Q: The target is citrate lyase holo-[acyl-carrier protein] synthase from Clostridiaceae.

Target sequence: MYKAEDILKAREKRVEFQNELQKKYKKPLLVARVNYPGVDKDNNLTRNILGIMDMVLTQIFKLKICYKLLTFTAEGPLLIFIIDKKALEVKKVAIEIEDGHMLGRCVDIDVYDENAMQIGRKHINMKPRKCFICDEYAHNCVRSRKHNIDEVKNFISRKYEEYMENFYGNIKY

Starting minibinder: NIVKIFKKKLRIFKKLVEEKAPKEIIDKMYKFMKKLFKKFYKLGNKEQRDILAFFNFILFVLKQQHENPGFIVEADKYLKED

All structures and binding outcomes here are computed predictions, not measurements.

The first trial puts threonine in place of the binder's Ile51, in helix 3, and isoleucine in place of its loop residue Gly70. Ile51 grazes target Asn44, and Gly70 shares a backbone hydrogen bond with target Lys68. How does this variant fare against the starting baseline?

A: It is predicted to fare about equally, so neither mutation is kept. Thr51 hydrogen-bonds to target Asn44 and Ile70 rests against target Cys66, without evident net benefit.

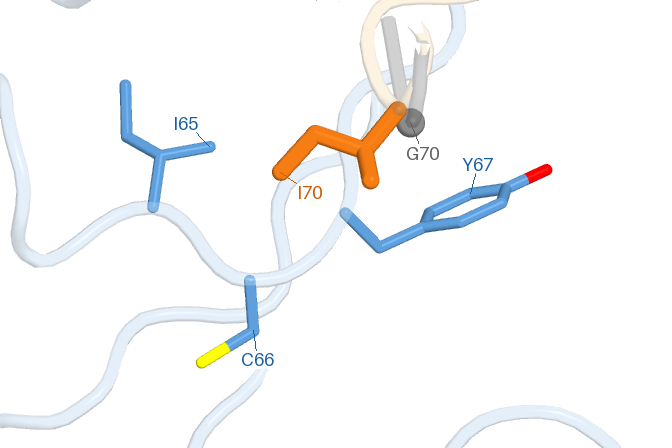
Isoleucine in place of Gly70, with the old residue gray, the new one orange, and target Ile65, Cys66 and Tyr67 blue. These views use one predicted model apiece and draw its polar contacts as dashes; the text counts only contacts that most of the models share.

Q: Binder Phe54, in helix 3, lies against target Arg47 and Phe72, and its backbone bonds to target Asn48. If glutamate in place of Phe54 were the only difference, would binding remain the same?

A: No, predicted binding would decrease, so Phe54 stays. Glutamate only brushes target Asn44 and Asn48, and the binder shifts position. A charged side chain probably cannot replace the ring's nonpolar packing.

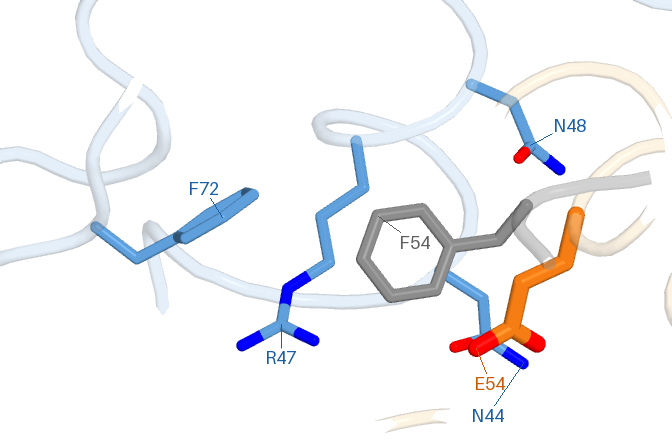
Glutamate in place of Phe54, with target Asn44, Arg47, Asn48 and Phe72.

Q: Is binding enhanced by asparagine in place of the binder's Gly70, which offers only its backbone bond to target Lys68?

A: Yes, modelled binding is enhanced, and this becomes the baseline. Asn70 keeps that bond, hydrogen-bonds to the backbone of target Cys66 and leans on target Tyr67. This likely fastens the loop to the target's strand.

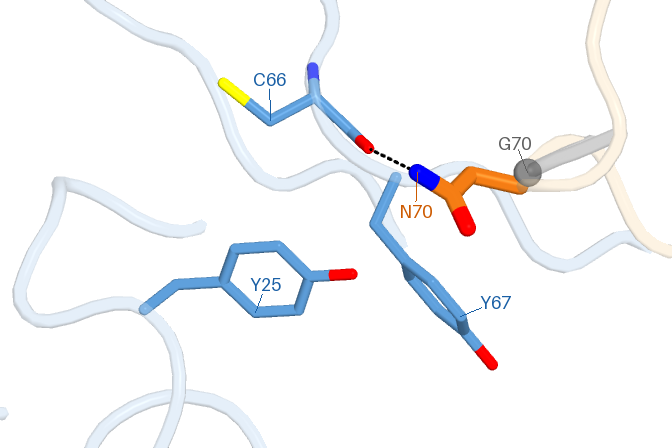
Asparagine in place of Gly70, with target Tyr25, Cys66 and Tyr67.

Q: Binder Ile58, in helix 3, lightly touches target Leu70 and Phe72. True or false: valine in place of Ile58 would boost predicted affinity.

A: False; predicted affinity stays level, and the baseline stands. The shorter valine has no lasting target contact, suggesting that those light touches contribute little.

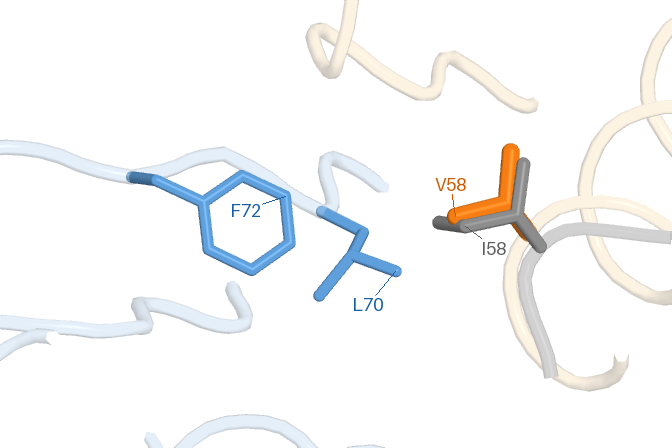
Valine in place of Ile58, with target Leu70 and Phe72.

Q: Binder Lys38, in helix 2, makes no consistent target contact. How does leucine in place of Lys38 alter the interaction?

A: It leaves the computed interaction essentially unaltered and is not kept. Leucine just reaches target Ile171, probably too lightly to bury much nonpolar surface.

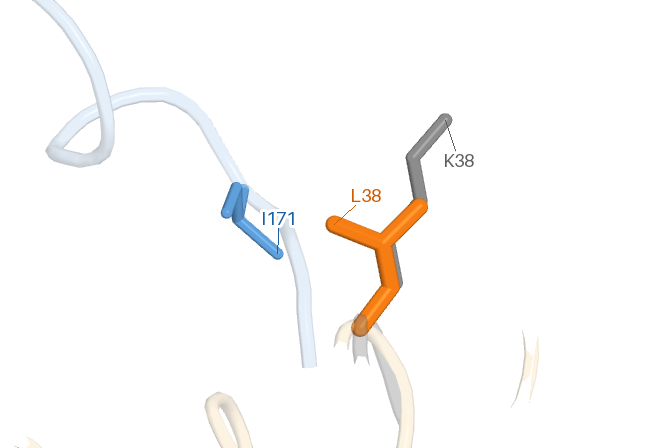
Leucine in place of Lys38, with target Ile171.

Q: Next is tyrosine in place of the binder's Phe54, the ring against target Arg47 and Phe72. How does it fare compared with the baseline?

A: It is predicted to fare far worse and is dropped. Tyr54 still meets target Arg47 and Asn48 but loses Phe72, while binder Asn70 loses its hydrogen bonds to the target's strand. The added hydroxyl may fit poorly here and disturb how the binder sits.

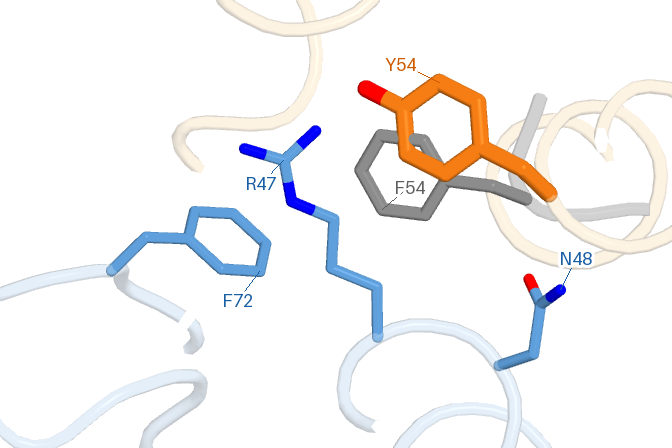
Tyrosine in place of Phe54, with target Arg47, Asn48 and Phe72.

Q: Now take threonine in place of Ile51 with tyrosine in place of Asn70. On the target, the isoleucine skims Asn44, and the asparagine engages Cys66, Tyr67 and Lys68. With only these binder mutations, would binding remain the same?

A: No, it would be expected to decrease, so the baseline holds. Thr51 again bonds to target Asn44. Tyr70 lies against target Cys66 and Tyr67 but lacks asparagine's hydrogen bond to the Cys66 backbone. That loss is a plausible cause, though neither mutation is tested alone.

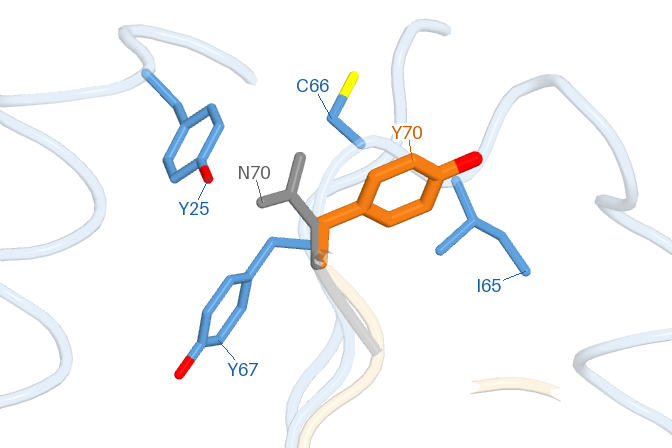
Tyrosine in place of Asn70, with target Tyr25, Ile65, Cys66 and Tyr67.

Q: Glu74, on the binder's strand, touches target Leu69, pairs with the backbone of target Leu70 and hydrogen-bonds to target Thr71. Is binding enhanced by aspartate in place of Glu74, together with glycine in place of Asn70 beside target Cys66 and Tyr67?

A: No, predicted binding is greatly diminished, and both are discarded. Gly70 only skims target Tyr67 and Lys68. The shorter Asp74 keeps the hydrogen bonds but no longer reaches target Leu69. Both ends of the strand pairing probably loosen.

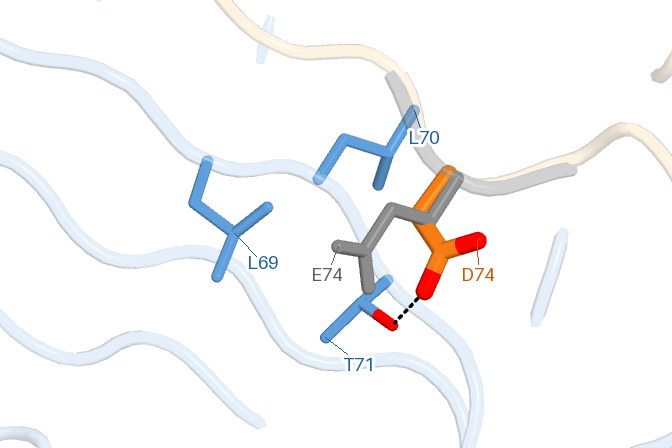
Aspartate in place of Glu74, with target Leu69, Leu70 and Thr71.

Q: Binder Tyr41, in helix 2, rests on target Tyr168. Binder Tyr78, in the loop after the strand, hydrogen-bonds to target Asp42 and covers target Arg47 and Phe72. True or false: leucine in place of Tyr41 plus glutamate in place of Tyr78 would boost predicted affinity.

A: False; predicted affinity falls sharply, so both tyrosines stay. Leu41 still touches target Tyr168. Glu78 forms a salt bridge with target Arg47 but gives up tyrosine's other contacts, and binder Lys77 loses its salt bridge to target Asp42. The new charge pair apparently cannot compensate, although the two mutations' effects are not separated.

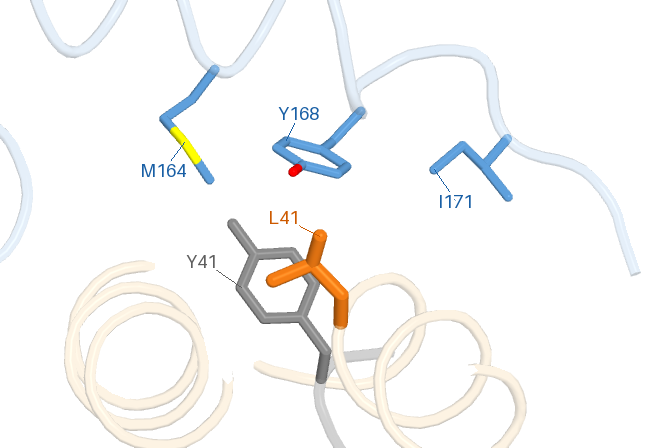
Leucine in place of Tyr41, with target Met164, Tyr168 and Ile171.

Q: Binder Lys42, in helix 2, has no regular target partner, while Phe54 sits against target Arg47 and Phe72. How does valine in place of Lys42, with asparagine in place of Phe54, alter the interaction?

A: The modelled interaction is diminished, and the baseline is unchanged. Val42 gains contact with target Ile171, Lys172 and Tyr173. Asn54 keeps target Arg47 and Asn48 but loses Phe72, as glutamate and tyrosine do at this position, which may outweigh the gain.

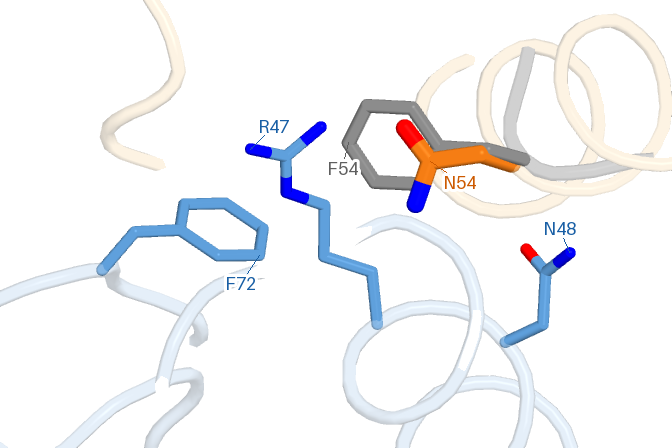
Asparagine in place of Phe54, with target Arg47, Asn48 and Phe72.

Q: Phe71, on the binder's strand, lies against target Ile65 and Lys68. How does glycine in place of Phe71 fare when combined with phenylalanine in place of Tyr78, the hydrogen-bond partner of target Asp42?

A: The pair fares worse in the prediction and is set aside. Gly71 hardly reaches target Tyr67 and Lys68. Phe78 retains the ring contacts but has no hydroxyl for target Asp42, which also loses its salt bridge with binder Lys77. A floppier strand, the missing polar contacts or both could be responsible.

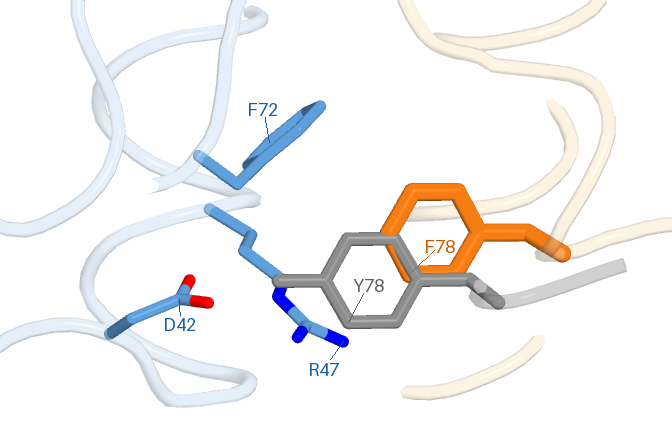
Phenylalanine in place of Tyr78, with target Asp42, Arg47 and Phe72.

Q: Ile72, on the binder's strand, contacts target Tyr67 and Leu69, and Ala75, just beyond it, grazes target Phe72. If phenylalanine in place of Ile72 and tyrosine in place of Ala75 were the only differences, would binding remain the same?

A: No, computed binding would decrease greatly, so neither carries forward. The binder's new Phe72 keeps its backbone bonds and touches target Tyr67 but loses Leu69, and Tyr75 finds no stable partner. Binder Glu74 also loses target Leu69. The bulkier rings may fit poorly along the paired strands.

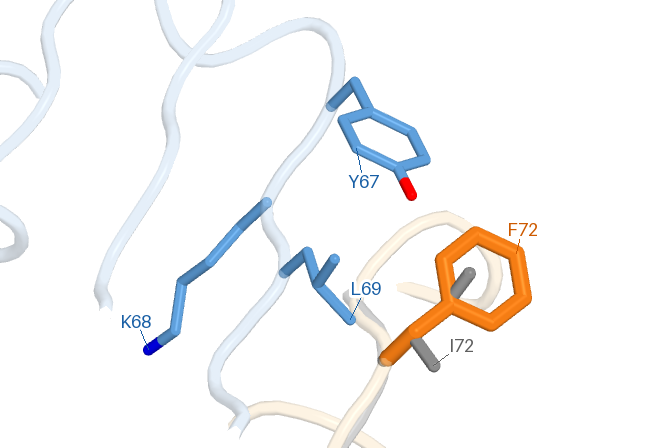
Phenylalanine in place of Ile72, with target Tyr67, Lys68 and Leu69.

Q: Binder Ala53, in helix 3, brushes target Asn48, Tyr160, Met164 and Tyr168, while binder Tyr78 engages target Asp42, Arg47 and Phe72. Is binding enhanced by histidine in place of Ala53 with serine in place of Tyr78?

A: No, it is predicted to be much diminished, and the baseline remains. His53 hydrogen-bonds to target Asn48 and nestles against target Ile52, Met164 and Tyr168, but Ser78 only grazes target Arg47. Losing the tyrosine's contacts probably outweighs those additions, though histidine's own effect is unknown.

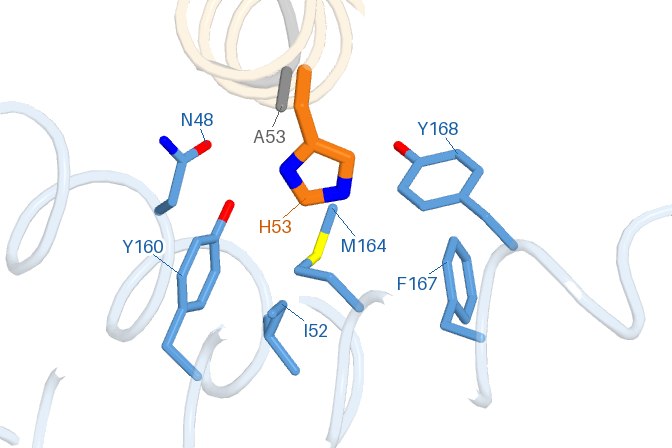
Histidine in place of Ala53, with target Asn48, Ile52, Tyr160, Met164, Phe167 and Tyr168.

Q: In the binder's helix 3, Lys46 forms a salt bridge with target Glu161, and Phe60 touches target Met55. True or false: arginine in place of Lys46 plus alanine in place of Phe60 would boost predicted affinity.

A: True, predicted affinity goes up, and both join the baseline. Arg46 keeps the salt bridge and also lies along target Glu161, while binder Asp50 no longer sits near that like charge. Ala60 makes no lasting contact, and binder Phe57 gains target Leu50. Better charge pairing, reduced bulk or both may help.

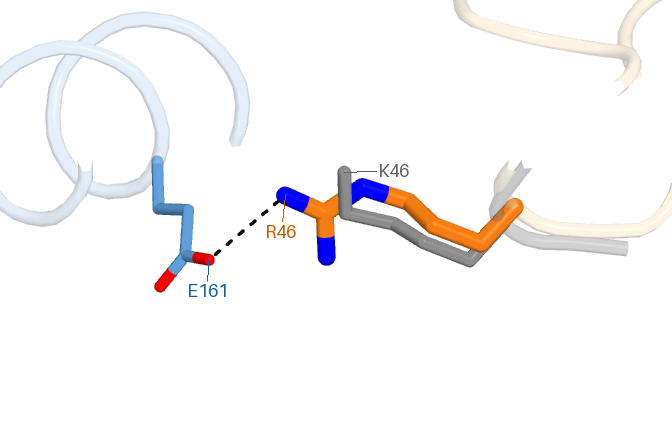
Arginine in place of Lys46, with target Glu161.

Q: Next the binder has serine in place of Phe54, which covers target Arg47 and Phe72, and glutamine in place of Phe71, which meets target Ile65 and Lys68. How does that alter the interaction?

A: The predicted interaction is severely diminished, and neither is kept. The binder cannot be placed reliably, so there are no new contacts to interpret. Replacing two nonpolar rings with polar groups plausibly removes too much packing.

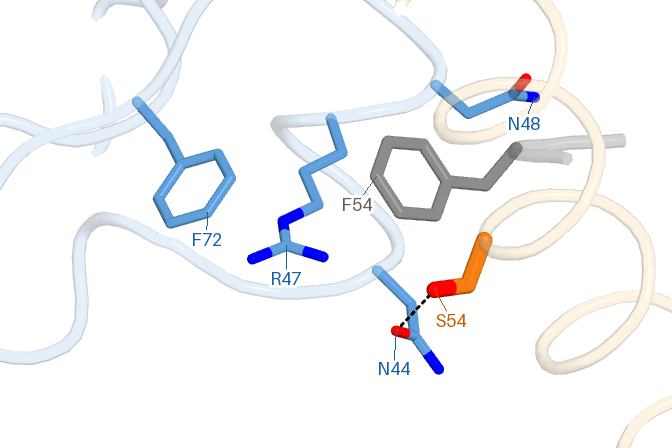
Serine in place of Phe54, with target Asn44, Arg47, Asn48 and Phe72.

Q: Binder Phe57, in helix 3, contacts target Leu50, Gly51, Asp54 and Leu70. How does threonine in place of Phe57 fare, together with isoleucine in place of Phe71 beside target Ile65 and Lys68?

A: The pair is predicted to fare better and becomes the baseline. Thr57 touches only target Gly51, and Ile71 only target Lys68, so the contacts do not explain the gain. A smaller residue may let the helix settle, and beta-branched isoleucine generally suits strands, but neither mutation can be credited alone.

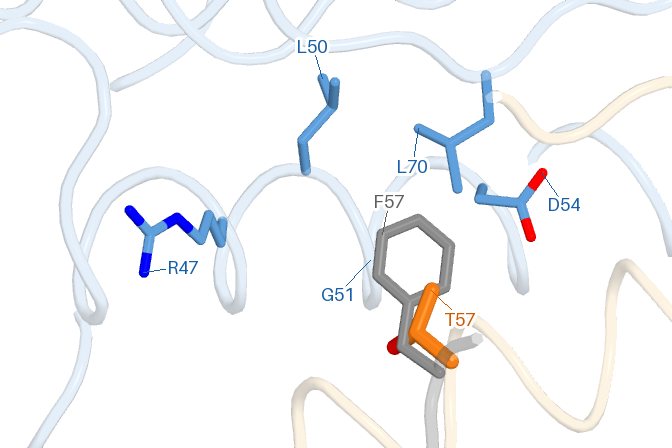
Threonine in place of Phe57, with target Arg47, Leu50, Gly51, Asp54 and Leu70.

Q: Which design ranks best overall?

A: This latest baseline, which is predicted to bind far better than the start and has a confidently modelled interface. It carries arginine in place of Lys46, threonine in place of Phe57, alanine in place of Phe60, asparagine in place of Gly70 and isoleucine in place of Phe71.

Final sequence: NIVKIFKKKLRIFKKLVEEKAPKEIIDKMYKFMKKLFKKFYKLGNREQRDILAFFNTILAVLKQQHENPNIIVEADKYLKED

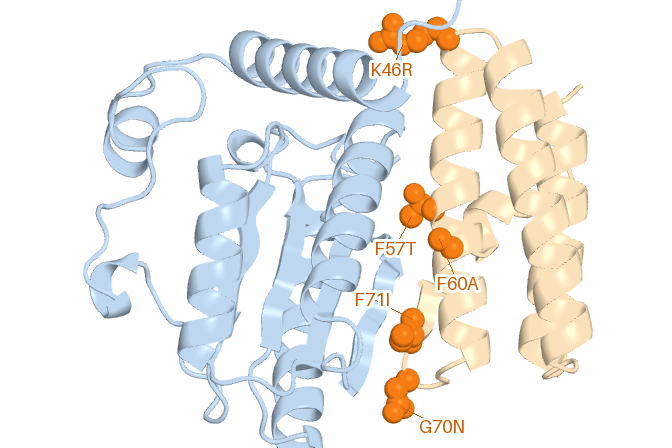
The final complex, with the target pale blue, the binder pale orange and side chains that differ from the start as orange spheres.

Q: What does this target want from a binder?

A: The predictions favor two binder rings against target Arg47 and Phe72: phenylalanine at 54, and tyrosine at 78, which joins Lys77 in holding target Asp42. They also favor a strand paired with the backbone of target Lys68 and Leu70. Binder Asn70 leads into it, and binder Ile72 and Glu74 both reach target Leu69.

In helix 3, they favor arginine at 46 facing target Glu161 together with alanine at 60, and threonine at 57 together with isoleucine at strand position 71. Each is supported only as a pair.

They disfavor polar replacements at binder position 54, even tyrosine, and combinations that replace Tyr78, shorten Glu74, put glycine at 71 or add rings at 72 and 75. Extra contacts with the target's C-terminal region do not appear to make up for losses at the two central rings.